# A nanobody on a greasy strand-and-loop face of signal peptidase I

The surface in question is a largely greasy patch, where exposed strands meet neighbouring loops and the chain's first residues lie close to its last. It belongs to signal peptidase I from *Herbaspirillum huttiense*, an enzyme that cuts signal peptides from exported proteins; the sequence used here may be one domain of it. The binder was a nanobody, a single antibody domain that reaches its target mainly through three loops, CDR1 to CDR3. Residues are numbered sequentially along each chain shown, not by an antibody scheme.

Target sequence: MYLVKIDNSFRPQRGEVVAFKAPHGLMLPQFDGKIIAKLVAGVPGDRVLIKNDRAYVNGQFIGELILNGKLGKSPGAFDRDEIVPEGKLFVIGTLPRSYDGRYWGFLNQDVLIGHVTPLL

Starting binder sequence: QVQLQQSGGGLVQAGGSLRLSCAASGRTYRIYILGWFRQAPGKEREFVGGIYLLENYTTYADSVRGRFTISRDDAKATVYLQMNSLKPEDTAVYYCATNRGIFYIPRPEQYGIWGQGTQVTVSS

Co-folded model of the target and the binder:
Amino acid sequence: MYLVKIDNSFRPQRGEVVAFKAPHGLMLPQFDGKIIAKLVAGVPGDRVLIKNDRAYVNGQFIGELILNGKLGKSPGAFDRDEIVPEGKLFVIGTLPRSYDGRYWGFLNQDVLIGHVTPLL
Amino acid sequence: QVQLQQSGGGLVQAGGSLRLSCAASGRTYRIYILGWFRQAPGKEREFVGGIYLLENYTTYADSVRGRFTISRDDAKATVYLQMNSLKPEDTAVYYCATNRGIFYIPRPEQYGIWGQGTQVTVSS
């Protein structure tokens, strides 16, 4: 996978991988300032539904939330039904235990530093 | 469309090793996982191992853990299954599989793109 720096024409699309520097306070403290890559699962206008610890984008199942206990939260604590706002993205990791937008919400597009183009 | 071309199988003595290859061609963006499966005659296809390409994280069925290793070469768009300490019970047709837009290793029914299969025969 290759990191491609953002230029003026970059518009994130569902299924792309984006890179960003973890904003202070967004993720766990050990990630502050680290370069993070996540998959774009939702773009502005998409409906993000988390219900019964299962996440959906526009009705398509994308994964379960399995970190509630590790984060000190009860089942259903992250349930929400939201539209991705303009200027934001819903991003996820592909690992089951990824700490991502399912837990901390939407990523501001202005923190993006590039996209990752998989060779495979 | 993504296509998967397999190679590397064959006949090997018990205790031996083989490396299987699964080369992806076509538009490979939005491929985020790849699974390896095997099917012995008269048996259902079973999961062997898989890789989360974004995180470079691998997982394995208990029956092969410690003996099989998944690796990759992004320049060749290829995923490998290194099979060591082979046993007669590993004899099967091996398949690699993926689907576009799949974000986690799913149940076998959710794979829509399959390699053609590679016979592995382990003799005693």

On the target, the strands offered V17, L39, I62 and I92, with K38 at the edge. The loop from G93 to S98 added exposed backbone, a hydrophobic L95 and P96, and a positively charged R97. M1 and the tail from P118 to L120 completed the site.

The starting nanobody laid CDR2 along the G93–S98 loop. Its Y52 packed against T94, L95 and P96, while E55 hydrogen-bonded to T94 and to the backbone of T94 and L95. L54 sat over M1, V17 and K38. In CDR1, Y32 bonded to the backbone of G15 and packed on V17, L39 and T94. CDR3 placed F103 on L39, I62 and I92, and Y104 on F61. From the framework, D74 bonded to the backbone of M1.

Both the structures and the binding outcomes below were computed, the latter from predicted interfaces, and none has been measured. Whether any of these designs really binds is unknown. Each variant was compared with the parent sequence, meaning the best design up to that point.

## 1. Y57E

Y57 lies in CDR2, where its ring packed on the target's L95. The substitution replaced that ring with a shorter, negatively charged side chain. Variant Y57E, scored against the target: no change in predicted affinity, so the parent sequence was kept. The model gave no placement of E57 firm enough to read contacts from. One possible reason for the even result is that an acid near the target's positive R97 made up for the lost ring.

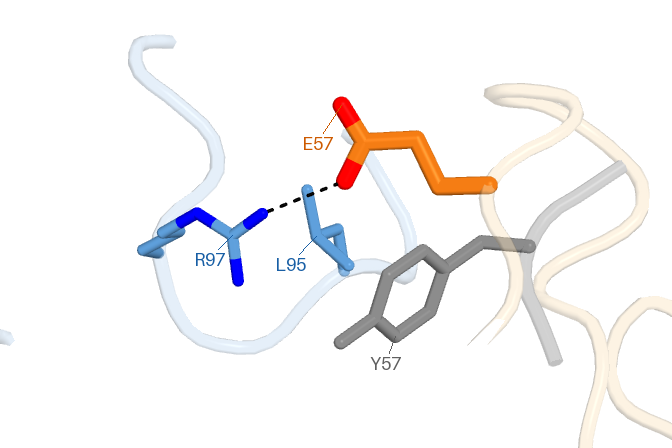
Close-up of Y57E with target residues L95 and R97; the old side chain is gray, the new one orange and the target's residues blue. These views use one predicted model apiece and draw its polar contacts as dashes; the description keeps to bonds found in a majority of the models.

## 2. T28M

T28, in CDR1, sat at the rim of the interface and made only slight contact with the target's P118. Methionine is longer and lacks the hydroxyl. With T28M, the binder was predicted to bind the target less avidly, and the parent sequence stood. The variant's pose was too uncertain to show where M28 went. The old contact was too small to explain much, though losing a polar group at this edge may have counted against it.

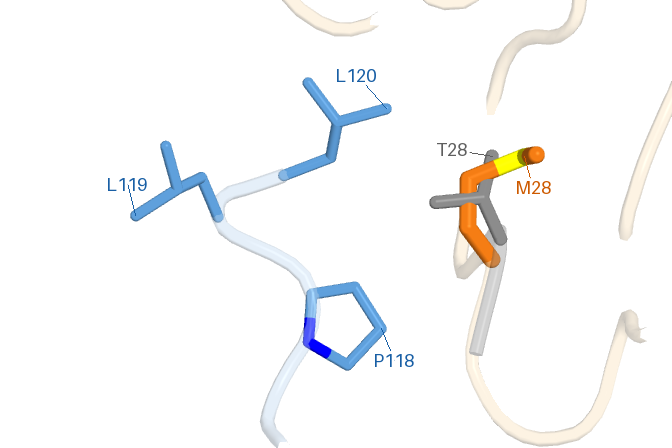
Close-up of T28M with target residues P118, L119 and L120.

## 3. Y52K

Y52, in CDR2, lay against T94, L95 and P96 of the target. Lysine exchanged its flat aromatic ring for a flexible, positively charged chain. Seemingly, the Y52K variant's predicted affinity, compared with that of the parent sequence, was lower, and the substitution was dropped. No reliable contacts could be assigned to K52. The likely reason is that a charged chain is a poor substitute for an aromatic ring over leucine and proline.

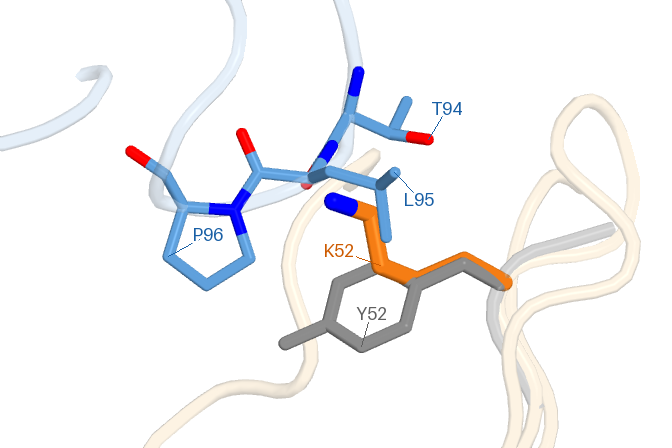
Close-up of Y52K, the variant laid onto the earlier design's pose, with target residues T94, L95 and P96.

## 4. T28V

This variant returned to T28 and its light touch on P118. Valine is close to threonine in size and shape but has a methyl group in place of the hydroxyl. The T28V variant showed poorer predicted binding, leaving the parent sequence in place. Again the modelled pose was not trustworthy enough to locate the new side chain. Since size barely changed, the loss of polarity is the likelier cause, and it would also fit the result for T28M.

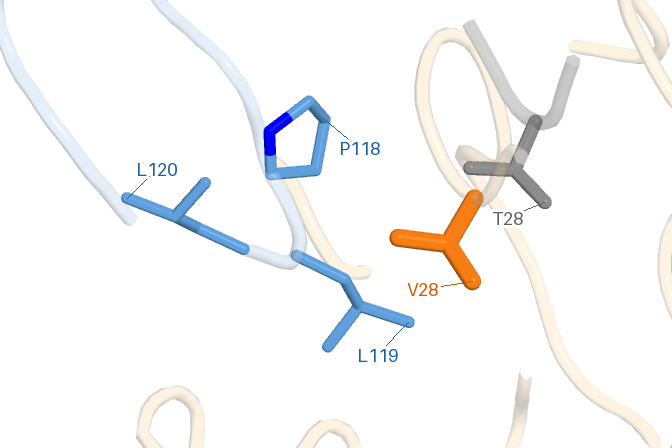
Close-up of T28V with target residues P118, L119 and L120.

## 5. R30I

R30, also in CDR1, packed against the target's G15. Isoleucine removed the positive charge and left a shorter, greasy side chain. Predicted affinity for the target after R30I: reduced, so R30 was retained. The model did not settle on a dependable position for I30. A plausible reading is that the long, charged arginine suited this edge better than a compact hydrophobic group, but a single contact with a glycine is thin evidence.

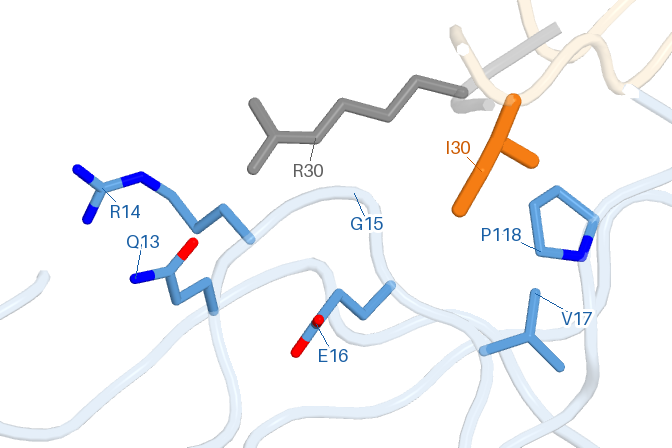
Close-up of R30I with target residues Q13, R14, G15, E16, V17 and P118.

## 6. Y52M

Here Y52, packed on T94, L95 and P96, gave way to methionine, which is hydrophobic and flexible but has no ring. Variant Y52M, scored against the target: a loss in predicted affinity. The parent sequence carried on with its tyrosine. The contacts of M52 could not be read with confidence. Because methionine is uncharged, the charge on lysine cannot be the whole story at this position; the loss of the aromatic ring is common to both.

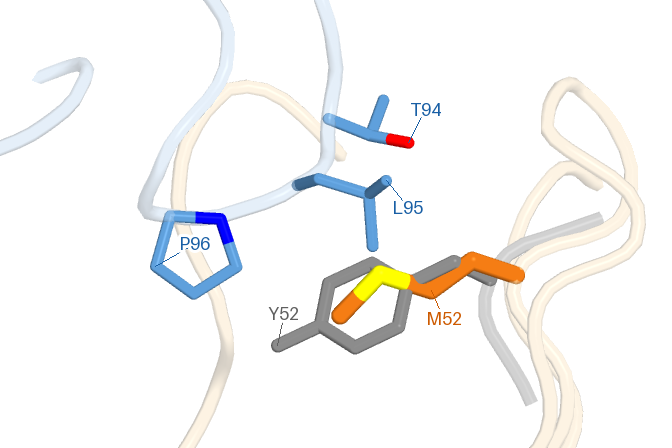
Close-up of Y52M with target residues T94, L95 and P96.

## 7. E55Q

E55, in CDR2, made hydrogen bonds to the target's T94 and to the backbone of T94 and L95, and packed on both residues. Glutamine has nearly the same size and is still polar, but carries no charge. With E55Q, the binder may well bind the target less avidly, by this prediction, and E55 stayed. No firm pose emerged for Q55. With size and polarity largely preserved, the missing negative charge is the natural suspect, perhaps through weaker hydrogen bonds.

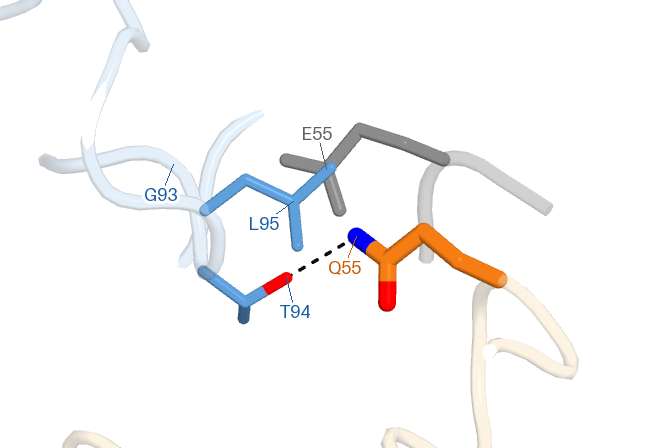
Close-up of E55Q with target residues G93, T94 and L95.

## 8. Y52L

Leucine was the next replacement for Y52 and its packing on T94, L95 and P96. It is hydrophobic and more compact than tyrosine, without a ring or hydroxyl. Seemingly, the Y52L variant's predicted affinity was lower than that of the parent sequence, which therefore went forward unaltered. L52 had no well-defined placement. The result suggests that greasiness alone did not replace the broad aromatic face.

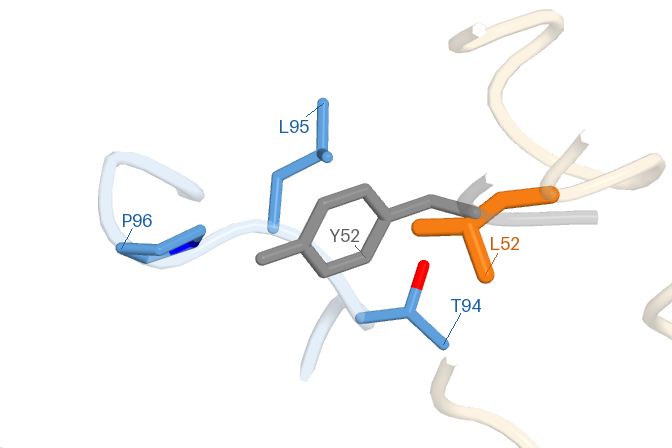
Close-up of Y52L with target residues T94, L95 and P96.

## 9. Y29F

Y29, in CDR1, had no steady contact with the target. Phenylalanine kept the bulky ring and removed only the hydroxyl. The Y29F variant showed poorer predicted binding, and the parent sequence was retained. The model gave no convincing pose for F29. No contact accounts for the drop; at most, it hints that a purely greasy ring was unwelcome beside this part of the target.

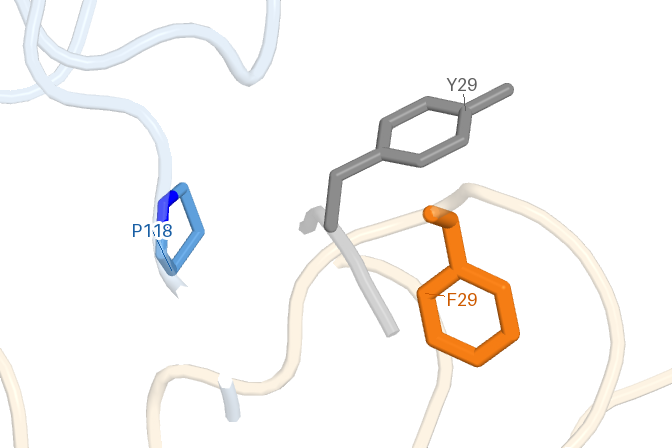
Close-up of Y29F, the variant laid onto the earlier design's pose, with target residue P118.

## 10. Y29S

The same Y29, still without a steady partner on the target, was next cut back to serine, which is small but keeps a hydroxyl. Predicted affinity for the target after Y29S: greatly improved. This variant became the new parent sequence, and S29 was carried forward.

S29 itself only grazed G15, T117 and P118. Elsewhere, R72 gained a hydrogen bond to the backbone of P118, and D74 gained a backbone-to-backbone one with L120. L53 moved its packing from L120 to L119, and F103 lost I62. A small, polar residue may have let the framework come closer to the target's tail, although the contacts do not prove it.

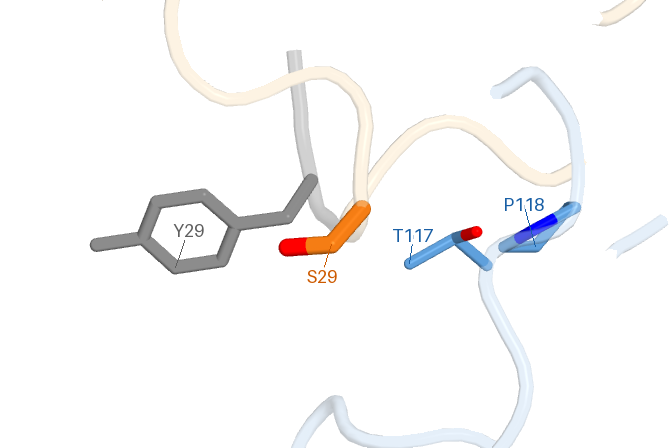
Close-up of Y29S with target residues T117 and P118.

## 11. Y32H

In the new parent sequence, Y32 of CDR1 hydrogen-bonded to the backbone of G15 and packed on G15, V17, L39 and T94. Histidine has a smaller, more polar aromatic ring. Variant Y32H, scored against the target: a loss in predicted affinity, so Y32 remained. H32 still packed on L39 and T94, but the contacts with G15 and V17 were gone. The smaller ring probably could not cover both sides of the tyrosine's footprint.

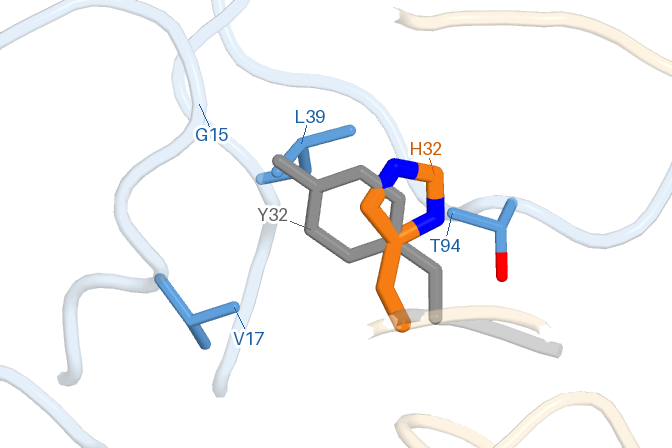
Close-up of Y32H with target residues G15, V17, L39 and T94.

## 12. Y32P

Proline then took the place of Y32, with the same set of partners at stake: the bond to G15's backbone and the packing on G15, V17, L39 and T94. With Y32P, the binder was predicted to bind the target far less avidly, and the parent sequence held. P32 could not be placed with any assurance. Proline has neither an aromatic ring nor a hydrogen-bonding side chain, and it also stiffens the backbone, any of which could have hurt.

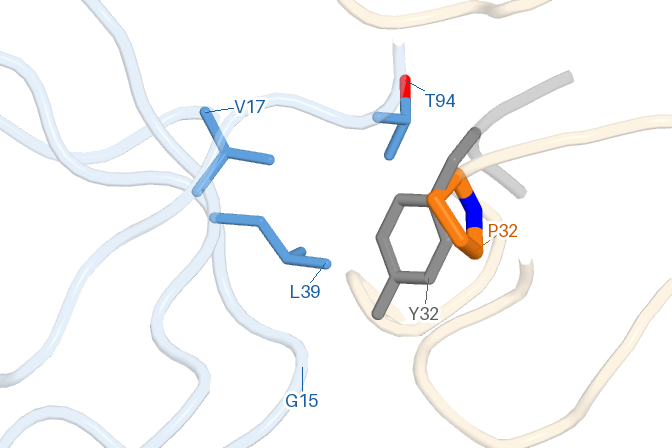
Close-up of Y32P with target residues G15, V17, L39 and T94.

## 13. P106D

P106, in CDR3, made no more than a glancing contact with the target's P96. Aspartate exchanged this rigid, greasy residue for a negatively charged one. Seemingly, the P106D variant's predicted affinity was higher than that of the parent sequence. D106 was therefore carried forward alongside S29.

D106 had no steady contact of its own, but the whole pose shifted. L53 regained L120, E55 added packing on G93, and R72 moved its hydrogen bond from the backbone of P118 to that of L119. Y32 gave up its packing on G15 and V17. The gain may have come through this resettling; the contacts do not show how aspartate caused it.

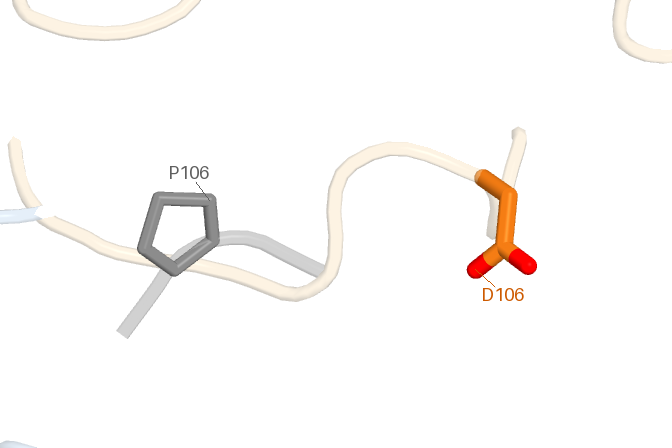
Close-up of P106D, the old binder laid onto the new pose, with no target residue close enough to be drawn.

## 14. Y57M

In this parent sequence, Y57 packed on L95 and also hydrogen-bonded to the target's R97. Methionine could offer hydrophobic contact but no comparable polar group. The Y57M variant showed much poorer predicted binding, and Y57 was kept. The contacts of M57 remained unresolved. Loss of a polar partner for R97 is a reasonable explanation, and it agrees with the acidic Y57E having held level, though that variant was tested in an earlier parent.

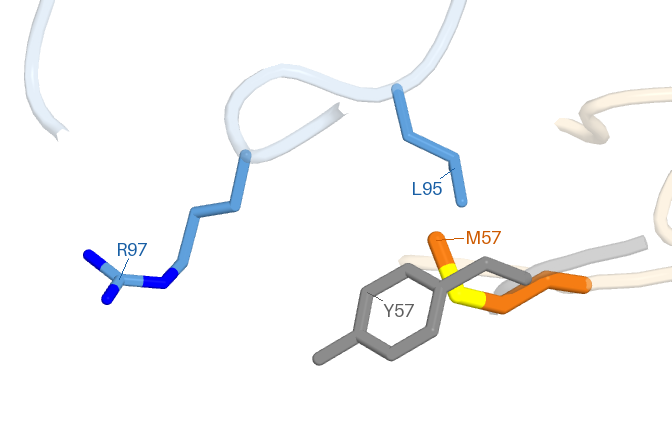
Close-up of Y57M with target residues L95 and R97.

## 15. I102M

I102, in CDR3, packed on L39, I92 and T94 of the target's strands and adjoining loop. Methionine is also hydrophobic, but longer, unbranched and more flexible. Predicted affinity for the target after I102M: strongly reduced, so the parent sequence kept its isoleucine. No dependable pose was found for M102. As greasiness was preserved, the change of shape is the likelier problem.

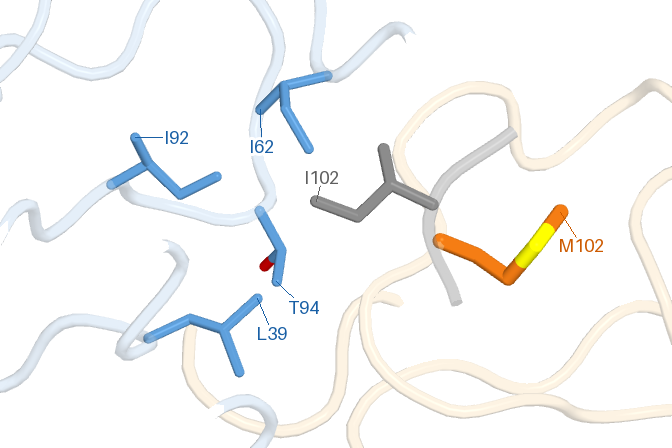
Close-up of I102M with target residues L39, I62, I92 and T94.

## 16. E55M

E55 now packed on G93, T94 and L95 while holding its hydrogen bonds to T94 and to the backbone of T94 and L95. Methionine is of similar length but has no charge and little capacity for hydrogen bonding. Variant E55M, scored against the target: a large loss in predicted affinity. E55 was left in place. M55 had no trustworthy placement. The likely cause is the loss of those polar bonds, which extra greasiness could not repay.

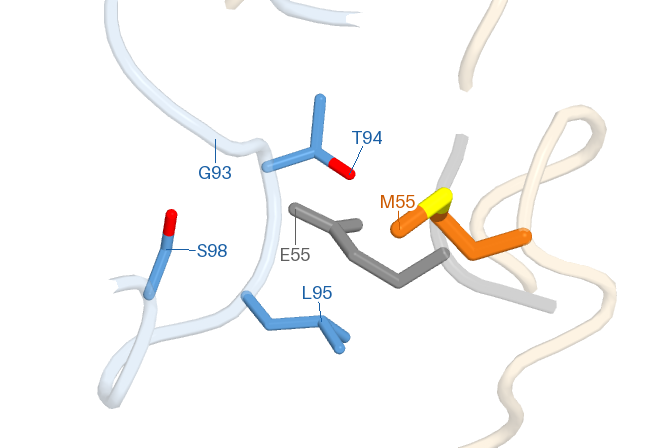
Close-up of E55M with target residues G93, T94, L95 and S98.

## 17. Y32P

This substitution was tried again, now with D106 present. Y32 still bonded to the backbone of G15 and packed on L39 and T94, but no longer on V17. With Y32P, the binder may well bind the target far less avidly, by this prediction, and the parent sequence went on unchanged. Once more, P32 could not be confidently positioned. The narrower footprint of Y32 had not made it dispensable, probably because the ring and its hydrogen bond still mattered.

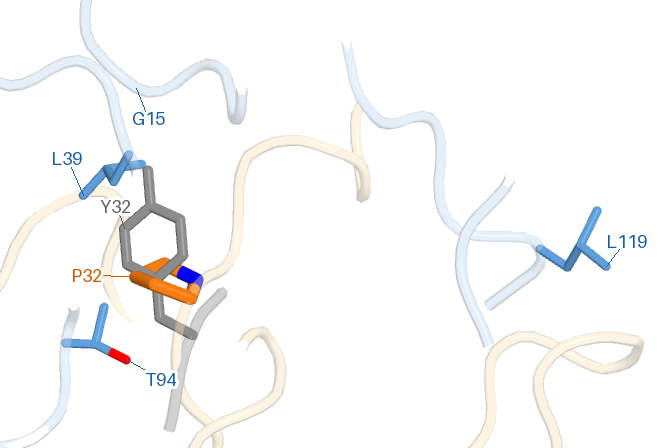
Close-up of Y32P in the later parent sequence, with target residues G15, L39, T94 and L119.

## 18. Y52V

Y52 still packed on T94, L95 and P96. Valine is small, branched and hydrophobic, and covers far less surface. Seemingly, the Y52V variant's predicted affinity was much lower than that of the parent sequence, which kept Y52. The model offered no secure view of V52. As with the other replacements here, the missing aromatic ring is the simplest explanation.

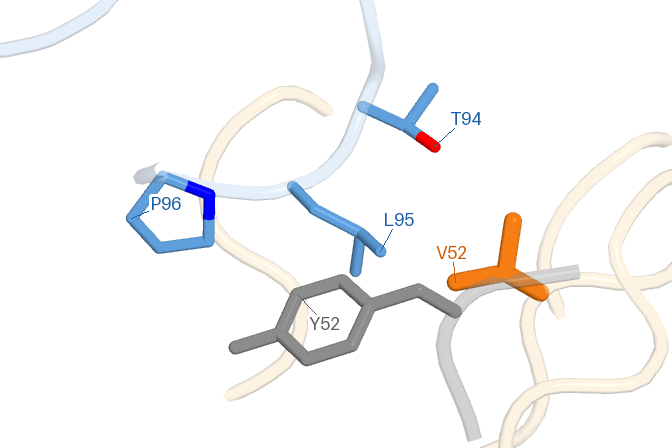
Close-up of Y52V with target residues T94, L95 and P96.

## The final design

The best design overall was the starting nanobody with Y29S + P106D. Its predicted affinity was far higher than that of the start, and its modelled interface was confident.

Final binder sequence: QVQLQQSGGGLVQAGGSLRLSCAASGRTSRIYILGWFRQAPGKEREFVGGIYLLENYTTYADSVRGRFTISRDDAKATVYLQMNSLKPEDTAVYYCATNRGIFYIDRPEQYGIWGQGTQVTVSS

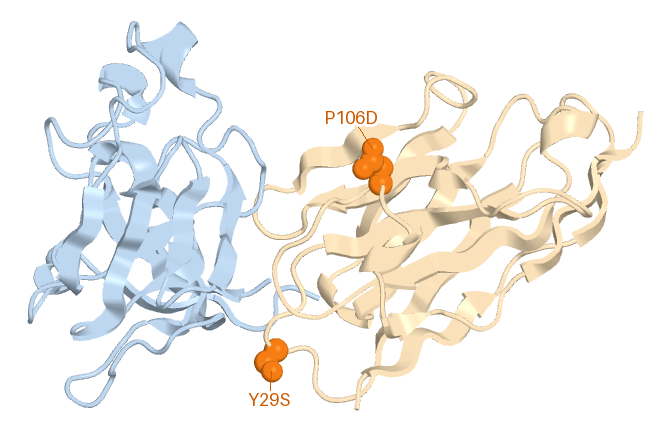
The whole final complex, with the target pale blue, the binder pale orange and the side chains that differ from the start shown as orange spheres.

## What this target wants from a binder

The predictions favor a CDR2 that grips the G93–S98 loop in two ways. Position 52 needs a broad aromatic ring over T94, L95 and P96: lysine, methionine, leucine and valine all fared worse than tyrosine. Position 55 needs a negatively charged side chain that can hydrogen-bond to T94 and the nearby backbone, since neither glutamine nor methionine sufficed. At position 57, a polar or acidic group near R97 seems useful; glutamate matched tyrosine in the early parent, whereas methionine did badly in a later one.

Against the strands, position 32 favors tyrosine, which joins aromatic packing on L39 and T94 to a bond with G15's backbone. Histidine kept only the packing, and proline was poor in both parents. Position 102 favors isoleucine over methionine, so shape appears to matter there as well as greasiness.

At the rim, the predictions favor modest, polar side chains: threonine at 28 over valine or methionine, and serine at 29 over tyrosine or phenylalanine. Arginine at 30 outdid isoleucine, though on slim evidence. Aspartate at 106 helped without touching the target steadily, so its benefit is harder to generalize. L53, L54, R72 and D74 also line the final interface, but were never varied, so their importance is only suggested by their contacts.

What to avoid, then, is trading the aromatic rings at 52 and 32 for smaller or flexible groups, removing the charge at 55, or adding grease at the CDR1 rim simply because much of the target's surface is greasy.